# Side-chain swaps in a minibinder against ribosomal protein uS10

The target was small ribosomal subunit protein uS10 from Listeria monocytogenes serovar 1/2a.

Target sequence: MAKQKIRIRLKAYDHRILDQSAEKIVETAKRSGASVSGPIPLPTEKSIYTVLRAVHKYKDSREQFEMRTHKRLIDIVNPTPQTVDSLMRLDLPSGVDIEIKL

Starting binder sequence: RRERNEAILRFLQDAEREAERLDPVEGAARLYELFRAIFIADGGAPDEEVLLELMRKFRAKPVRRRKAYLLETIREQIAFYRRLLQ

A model of the two together, with the target as the first chain:
């Protein structure tokens, strides 16, 4: 029905595997005949985790971890049914989270 | 392709210098124009849904943190395009 574009958002803690995955998606979509916009880097999200574990009587410390989630946006314009099939079969590293919105 | 990325990098470097002088109130509009320009330079149409989402997240931040967030965002974009040009 509406095949105007497919929006793909990629997230990962490691920007290197993220960019490799983005490249795979772009190449796959282009091979299927679709037009591609991106990958565009979106602002990195930061999450701060505070860990309190054992409390030592004279020494107590909070430890804070900053986790950065890198994000990329890819738009695929005029996708074909082959484009959708190829994207759904694509094998991405386990550290990469992909969201596909049709 | 390489010239496009170099132009985007120069644009981002100019944007960084201007952002250091910005009144915090102007930051949301500057963030919007920043990403709109990048979308256009990449050969795509401006994506209003994404742009509005970015502005909403920016405005959710306390006013005194907005300038730092804008500068950090610009610097991350600079780092990305520098890696592409290596």
């Amino acid at each position: 029905m509406a095949k105007q574009k497919i929006r793909i958002r990629l997230k990962a803690y490691d920007h290197r595997i993220l960019d490799q995955s983005a490249e795979k998606i772009v190449e796959t979509a282009k091979r299927s005949g679709a037009s591609v916009s991106g990958p565009i880097p979106l602002p990195t999200e930061k999450s701060i985790y505070t860990v309190l574990r054992a409390v030592h009587k004279y020494k107590d410390s909070r430890e804070q971890f900053e986790m950065r989630t890198h994000k990329r946006l890819i738009d695929i314009v005029n996708p074909t049914p082959q484009t959708v099939d190829s994207l759904m079969r694509l094998d991405l590293p386990s550290g990469v989270d992909i969201e596909i919105k049709l | 392709r390489r010239e496009r990325n170099e132009a985007i990098l120069r644009f981002l470097q100019d944007a960084e210098r201007e952002a250091e002088r910005l009144d915090p109130v102007e930051g949301a509009a500057r963030l919007y124009e920043l990403f709109r320009a990048i979308f256009i330079a990449d050969g795509g149409a401006p994506d209003e849904e994404v742009l509005l989402e970015l502005m909403r997240k920016f405005r959710a931040k306390p006013v005194r943190r907005r300038k730092a967030y804008l500068l950090e965002t610009i610097r991350e974009q600079i780092a990305f395009y520098r890696r592409l040009l290596q």

All structures and binding effects described here were predicted by computation, and none was measured in an experiment.

## The binder's helices around target P41, P43 and T44

Making E76I in the starting binder, the first parent sequence, sent predicted binding sharply down. On binder helix 4, E76 had hydrogen-bonded to target T44, including its backbone. An isoleucine side chain cannot form such bonds, which may explain the loss, although the candidate could not be placed reliably on the target.

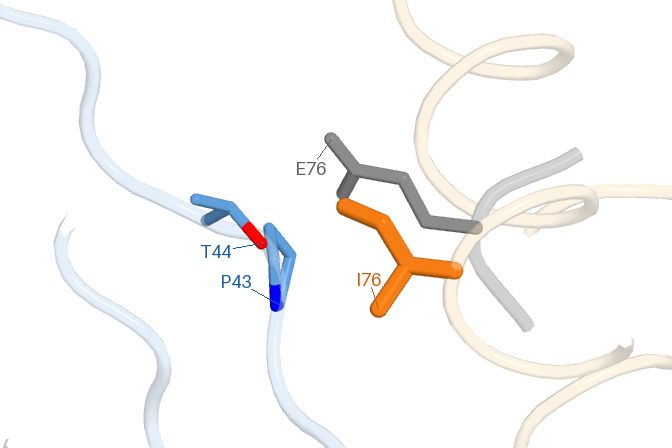
E76I beside target P43 and T44, with the old side chain in gray, the new one in orange and target residues in blue. These views use one predicted model apiece and draw its polar contacts as dashes; the text goes by what most predictions agree on, which may be fewer bonds.

K57I/Y81E was a probable impairment, and a large one. Binder K57 had formed a salt bridge with target E45 while lying near the like-charged target K71, and binder Y81 had rested against target P41. No dependable binding arrangement emerged, and the cost could not be assigned to either swap.

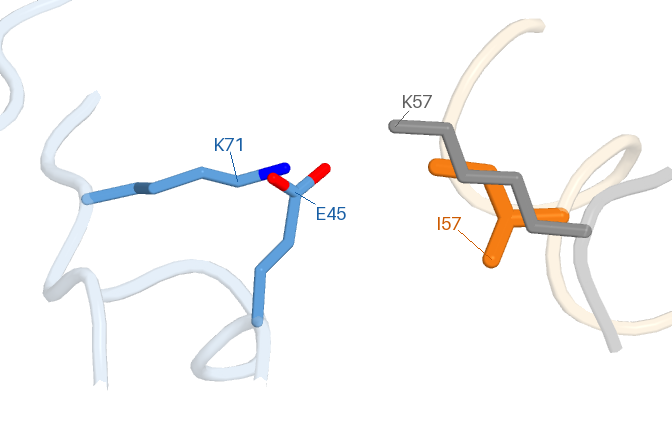
K57I near target E45 and K71, with the candidate laid onto the parent's pose.

In silico, the T73L candidate's affinity declined relative to the parent sequence. The small threonine on binder helix 4 had sat against target P43. Leucine may have fitted that space poorly, but its position was too uncertain to tell. The starting binder remained the parent.

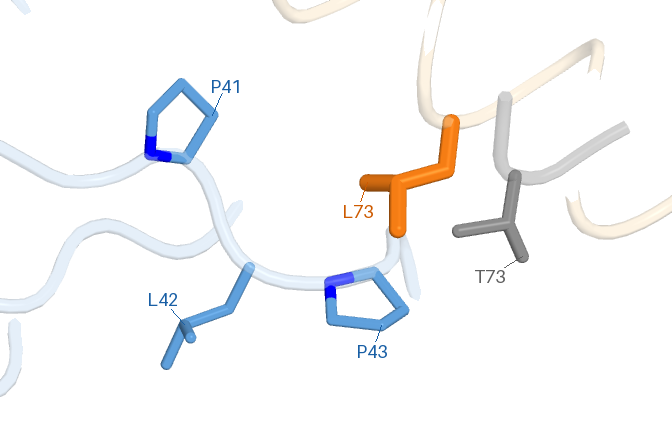
T73L beside target P41, L42 and P43.

## Helix 2 and the following loop, opposite target I40

With D42Q, predicted binding went up. On binder helix 2, D42 had hydrogen-bonded to the backbone of target G38, whereas glutamine lay against target I40. Binder Y81 also lost its contact with target P41. A longer, neutral side chain plausibly made a better neighbor for the hydrophobic isoleucine than a carboxylate, which is costly to shield from water. This candidate became the parent sequence.

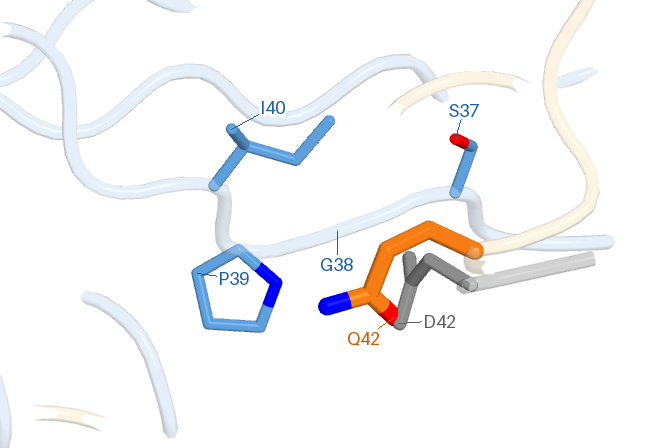
D42Q alongside target S37, G38, P39 and I40.

R1S/D47Y was a probable improvement by a wide margin. Binder position 1 had no lasting target contact before or after. In the binder loop, D47 had formed salt bridges with target K5 and R7, but had also sat close to the acidic target D75. Tyrosine traded these interactions for a hydrogen bond to target S37 and packing against target I40, L73 and D75.

Other contacts shifted too. Binder F39 moved from target I40 and L73 to L42 and P43, binder Y69 gained target P43, and binder I38 lost target I40. Position 47 was the likelier source of the gain, through new packing or relief of repulsion, though neither swap was tested alone. Both joined D42Q in the parent sequence.

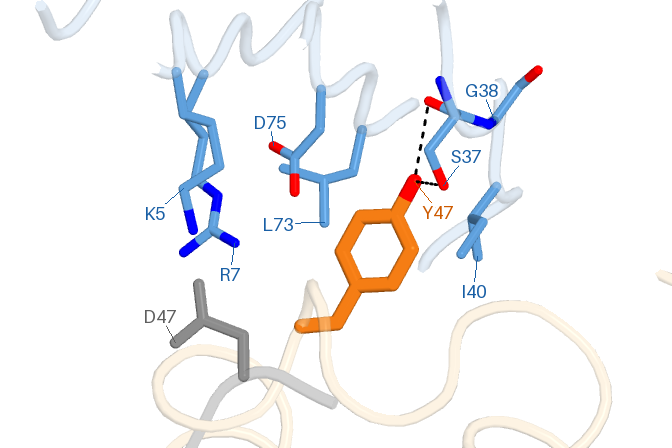
D47Y among target K5, R7, S37, I40, L73 and D75.

Modelled affinity for Q42V/Y47E fell far below that of the new parent. Valine preserved the contact with target I40, while glutamate replaced the tyrosine's interactions with salt bridges to target K5 and R7. Binder F35 lost target P43, although binder L54 and R83 gained target L42 and H15, respectively. An acid at position 47 seemed a poor bargain despite its salt bridges, but the valine could have contributed.

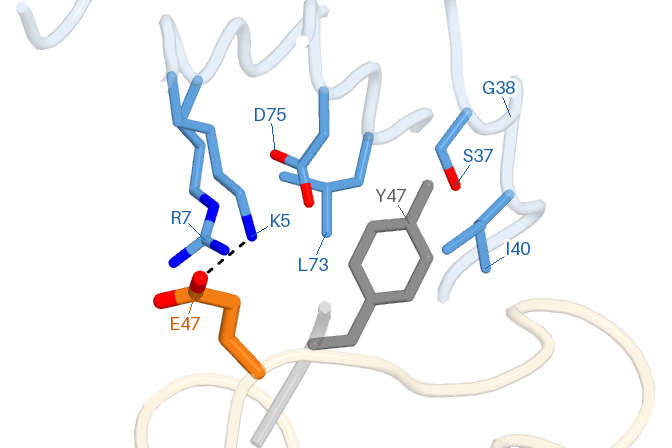
Y47E among target K5, R7, S37, I40, L73 and D75.

## The margins of the interface

When E48D was made, predicted binding stayed put. E48, on binder helix 3, had no consistent target partner. Aspartate formed salt bridges with target K5 and R7 but also approached target D75, while binder Y47 lost its contact with that residue and binder F80 lost target P39. The gains and losses may have cancelled, and the swap was not kept.

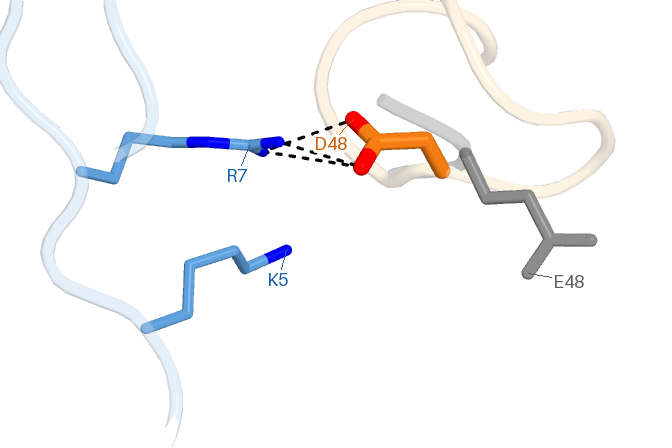
E48D near target K5 and R7.

Y32E was a probable wash. Neither tyrosine nor glutamate at this position on binder helix 2 engaged the target steadily, which presumably explained why so large a chemical change mattered so little. The parent kept Y32.

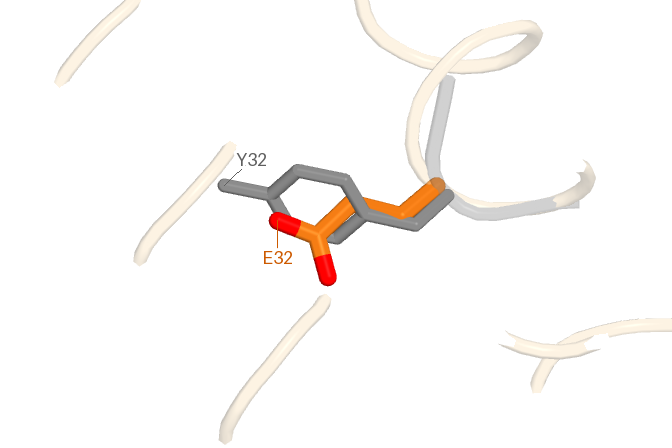
Y32E on the binder, with no target residue near enough to draw.

The computed affinity of L84K was on par with the parent sequence. Leucine, near the end of binder helix 4, had made no sustained contact, and lysine only grazed target P39. So light a touch apparently added little, and the parent was unchanged.

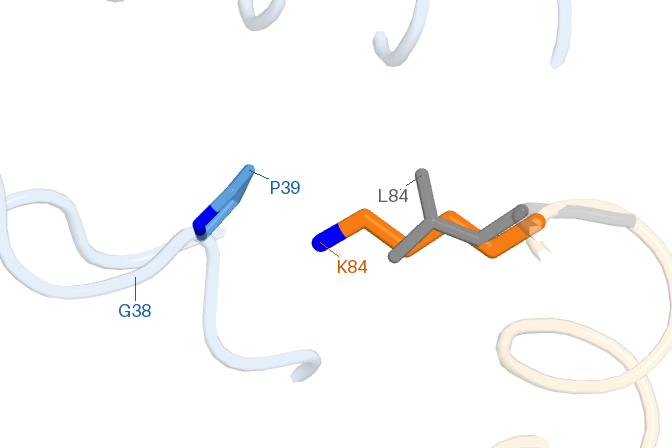
L84K near target G38 and P39.

## Packing against target L73 and P43

Introducing Q42I/V50E lowered predicted binding. Isoleucine lay against target I40 and P41. On binder helix 3, V50 had packed against target R7 and L73, whereas glutamate formed a salt bridge with target R9 and touched target L42 and L73. Binder F80 lost target P39. Placing a charge beside two leucines may have cost more than the salt bridge returned, although the effects of the swaps could not be separated.

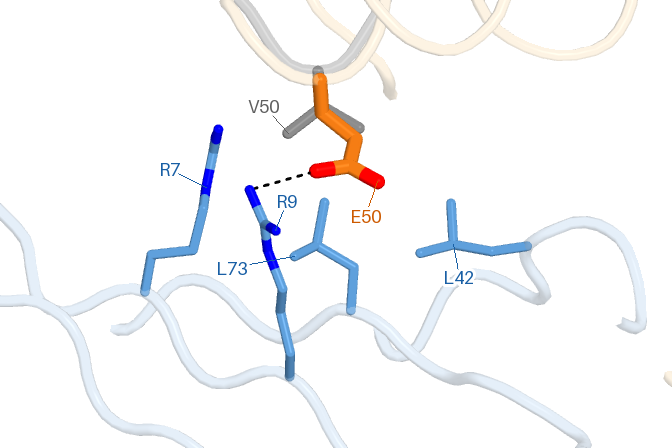
V50E among target R7, R9, L42 and L73.

For T73Y/R83Q, the prediction was a severe impairment. Tyrosine hydrogen-bonded to the backbone of target P41 and leaned on target L42 and P43, but binder F39 lost its own contact with P43. Binder R83 had formed a salt bridge with target D19, despite lying near target R72, and glutamine found no steady partner. Crowding by the ring, loss of the salt bridge, or both could have been responsible.

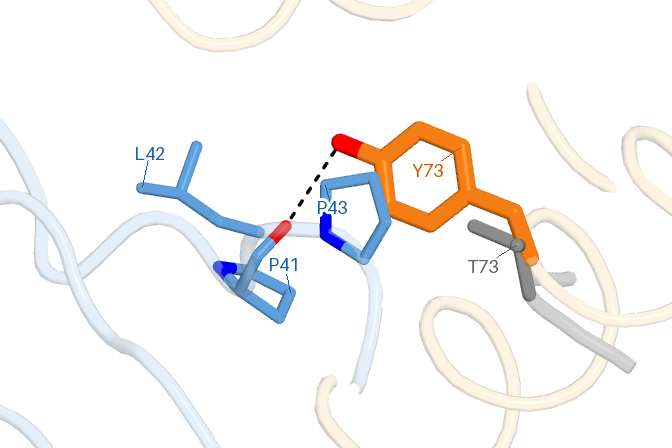
T73Y beside target P41, L42 and P43.

In silico, the affinity of L71K/T73A dropped steeply relative to the parent sequence. Binder position 71 had no regular target contact in either form, and alanine still touched target P43. Binder F39 shifted from target P43 to I40, while binder K57 gained a salt bridge with target E45 and binder E72 packed against target K46. These contacts did not readily explain so large a loss. Alanine may have underfilled its space, or lysine may have disturbed the binder's own packing. None of these paired swaps was carried forward.

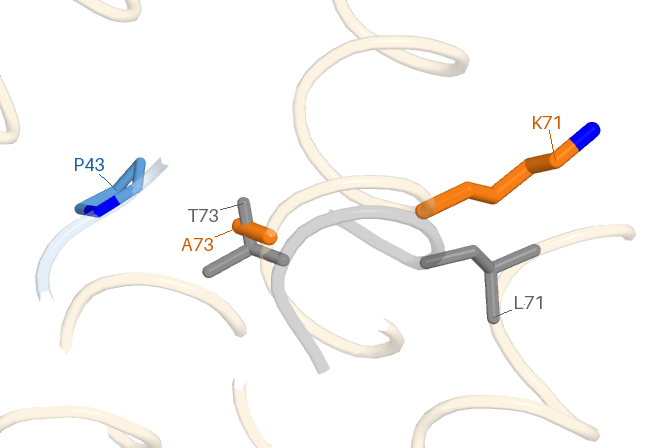
L71K and T73A, shown with target P43.

## Polar contacts around target K5, T44 and K71

With P46T/E76Q, predicted binding held level. Binder position 46 hydrogen-bonded to target K5 and R7 through its backbone, and threonine preserved those bonds. Glutamine at binder position 76 gave up the hydrogen bond to target T44 and merely brushed T44 and R68. Elsewhere, binder E72 approached the like-charged target E66, and binder R83 gained target H15. The T44 bond thus appeared dispensable in this setting, at least with a polar replacement. The parent stayed as it was.

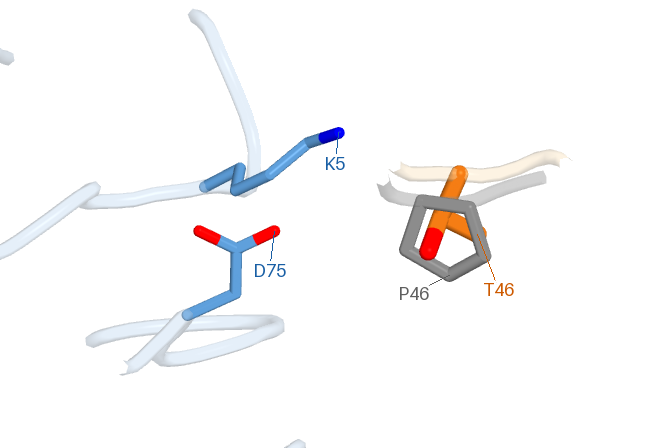
P46T near target K5 and D75.

K57E came out as a probable draw. In this parent, binder K57 lay near the positive target K71 and lacked a salt bridge to target E45. Glutamate removed the like-charge pairing but established no contact of its own, suggesting that the repulsion had been minor. The swap was not retained.

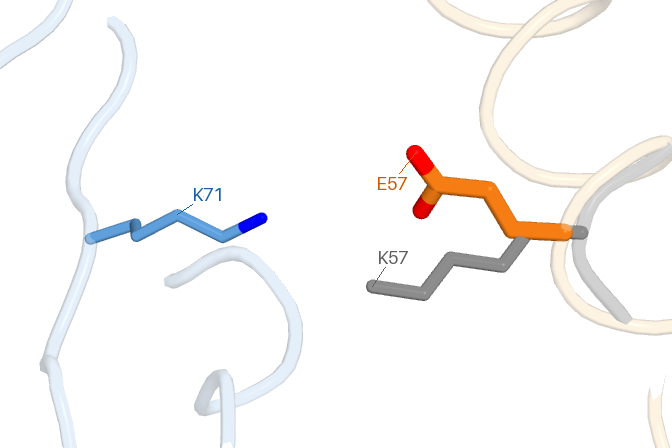
K57E near target K71.

## Along the target segment from S37 to T44

Computed affinity for Q42D declined sharply relative to the parent sequence. Binder Q42 had packed against target I40, whereas the restored aspartate only skimmed target G38 and I40. This single reversal agreed with the earlier forward swap and supported the inference that a short, charged side chain suited this spot poorly.

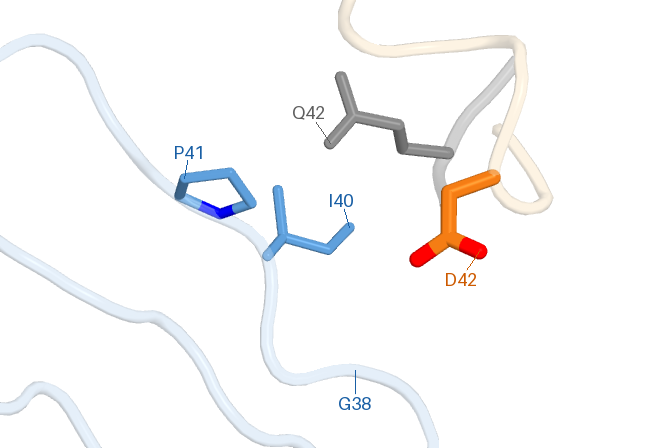
Q42D beside target G38, I40 and P41.

Making E76D left predicted binding about where it was, and the parent kept E76. The shorter acid still hydrogen-bonded to target T44, and binder R83 picked up a contact with target H15. Taken with the glutamine and isoleucine candidates, this suggested that polarity mattered more here than length or charge, although isoleucine had been tested in a different parent.

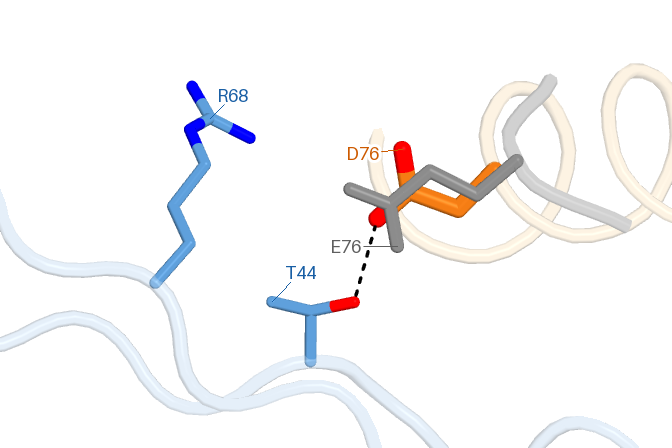
E76D near target T44 and R68.

Y47I was a probable wash and was not adopted. Binder Y47 had hydrogen-bonded to target S37 and rested on target I40, L73 and D75, yet isoleucine matched it without any persistent target contact. The contacts alone did not explain this. The earlier gain may have owed more to removing an acid near target D75 than to adding the aromatic ring.

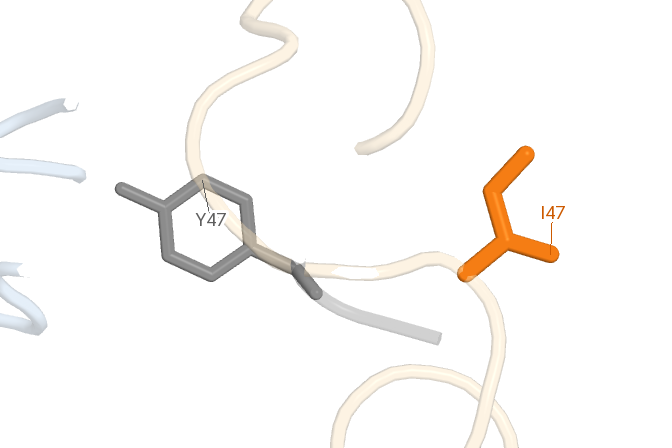
Y47I with the parent binder laid onto the candidate's pose and no target residue close enough to draw.

## The whole interface

The best design overall carried R1S/D42Q/D47Y. It was predicted to bind far better than the starting binder, and its interface was modelled with confidence.

Final binder sequence: SRERNEAILRFLQDAEREAERLDPVEGAARLYELFRAIFIAQGGAPYEEVLLELMRKFRAKPVRRRKAYLLETIREQIAFYRRLLQ

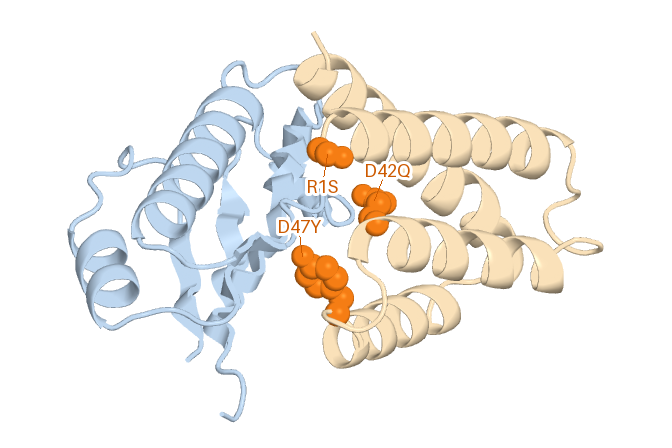
The final complex, with the target in pale blue, the binder in pale orange and the side chains that differ from the start as orange spheres.

The predictions favored a binder that covered the target's largely nonpolar loop from P39 to P43. Binder F35, F39, L54, Y69 and T73 gathered around target P43, while binder Q77, F80 and Y81 met target P41. Binder V50 lay against the strand residues R7 and L73 of the target. Salt bridges joined binder E72 to target K46 and R68, and binder R83 to target D19. Most of these positions were never swapped alone, so their importance was inferred mainly from the modelled structure.

The clearest preference was for glutamine over aspartate at binder position 42, beside target I40. The predictions also favored an uncharged residue at binder position 47, either tyrosine or isoleucine, and a polar one at 76. Threonine was the safest choice at 73, since every candidate that replaced it lost ground, though only leucine was tested alone. The choices to avoid were aspartate at 42, isoleucine at 76 and, on the evidence of paired swaps, acids at 47 or 50. New salt bridges to target K5, R7 or R9 never came with better predicted binding, whereas both improvements involved replacing a binder acid with a neutral side chain.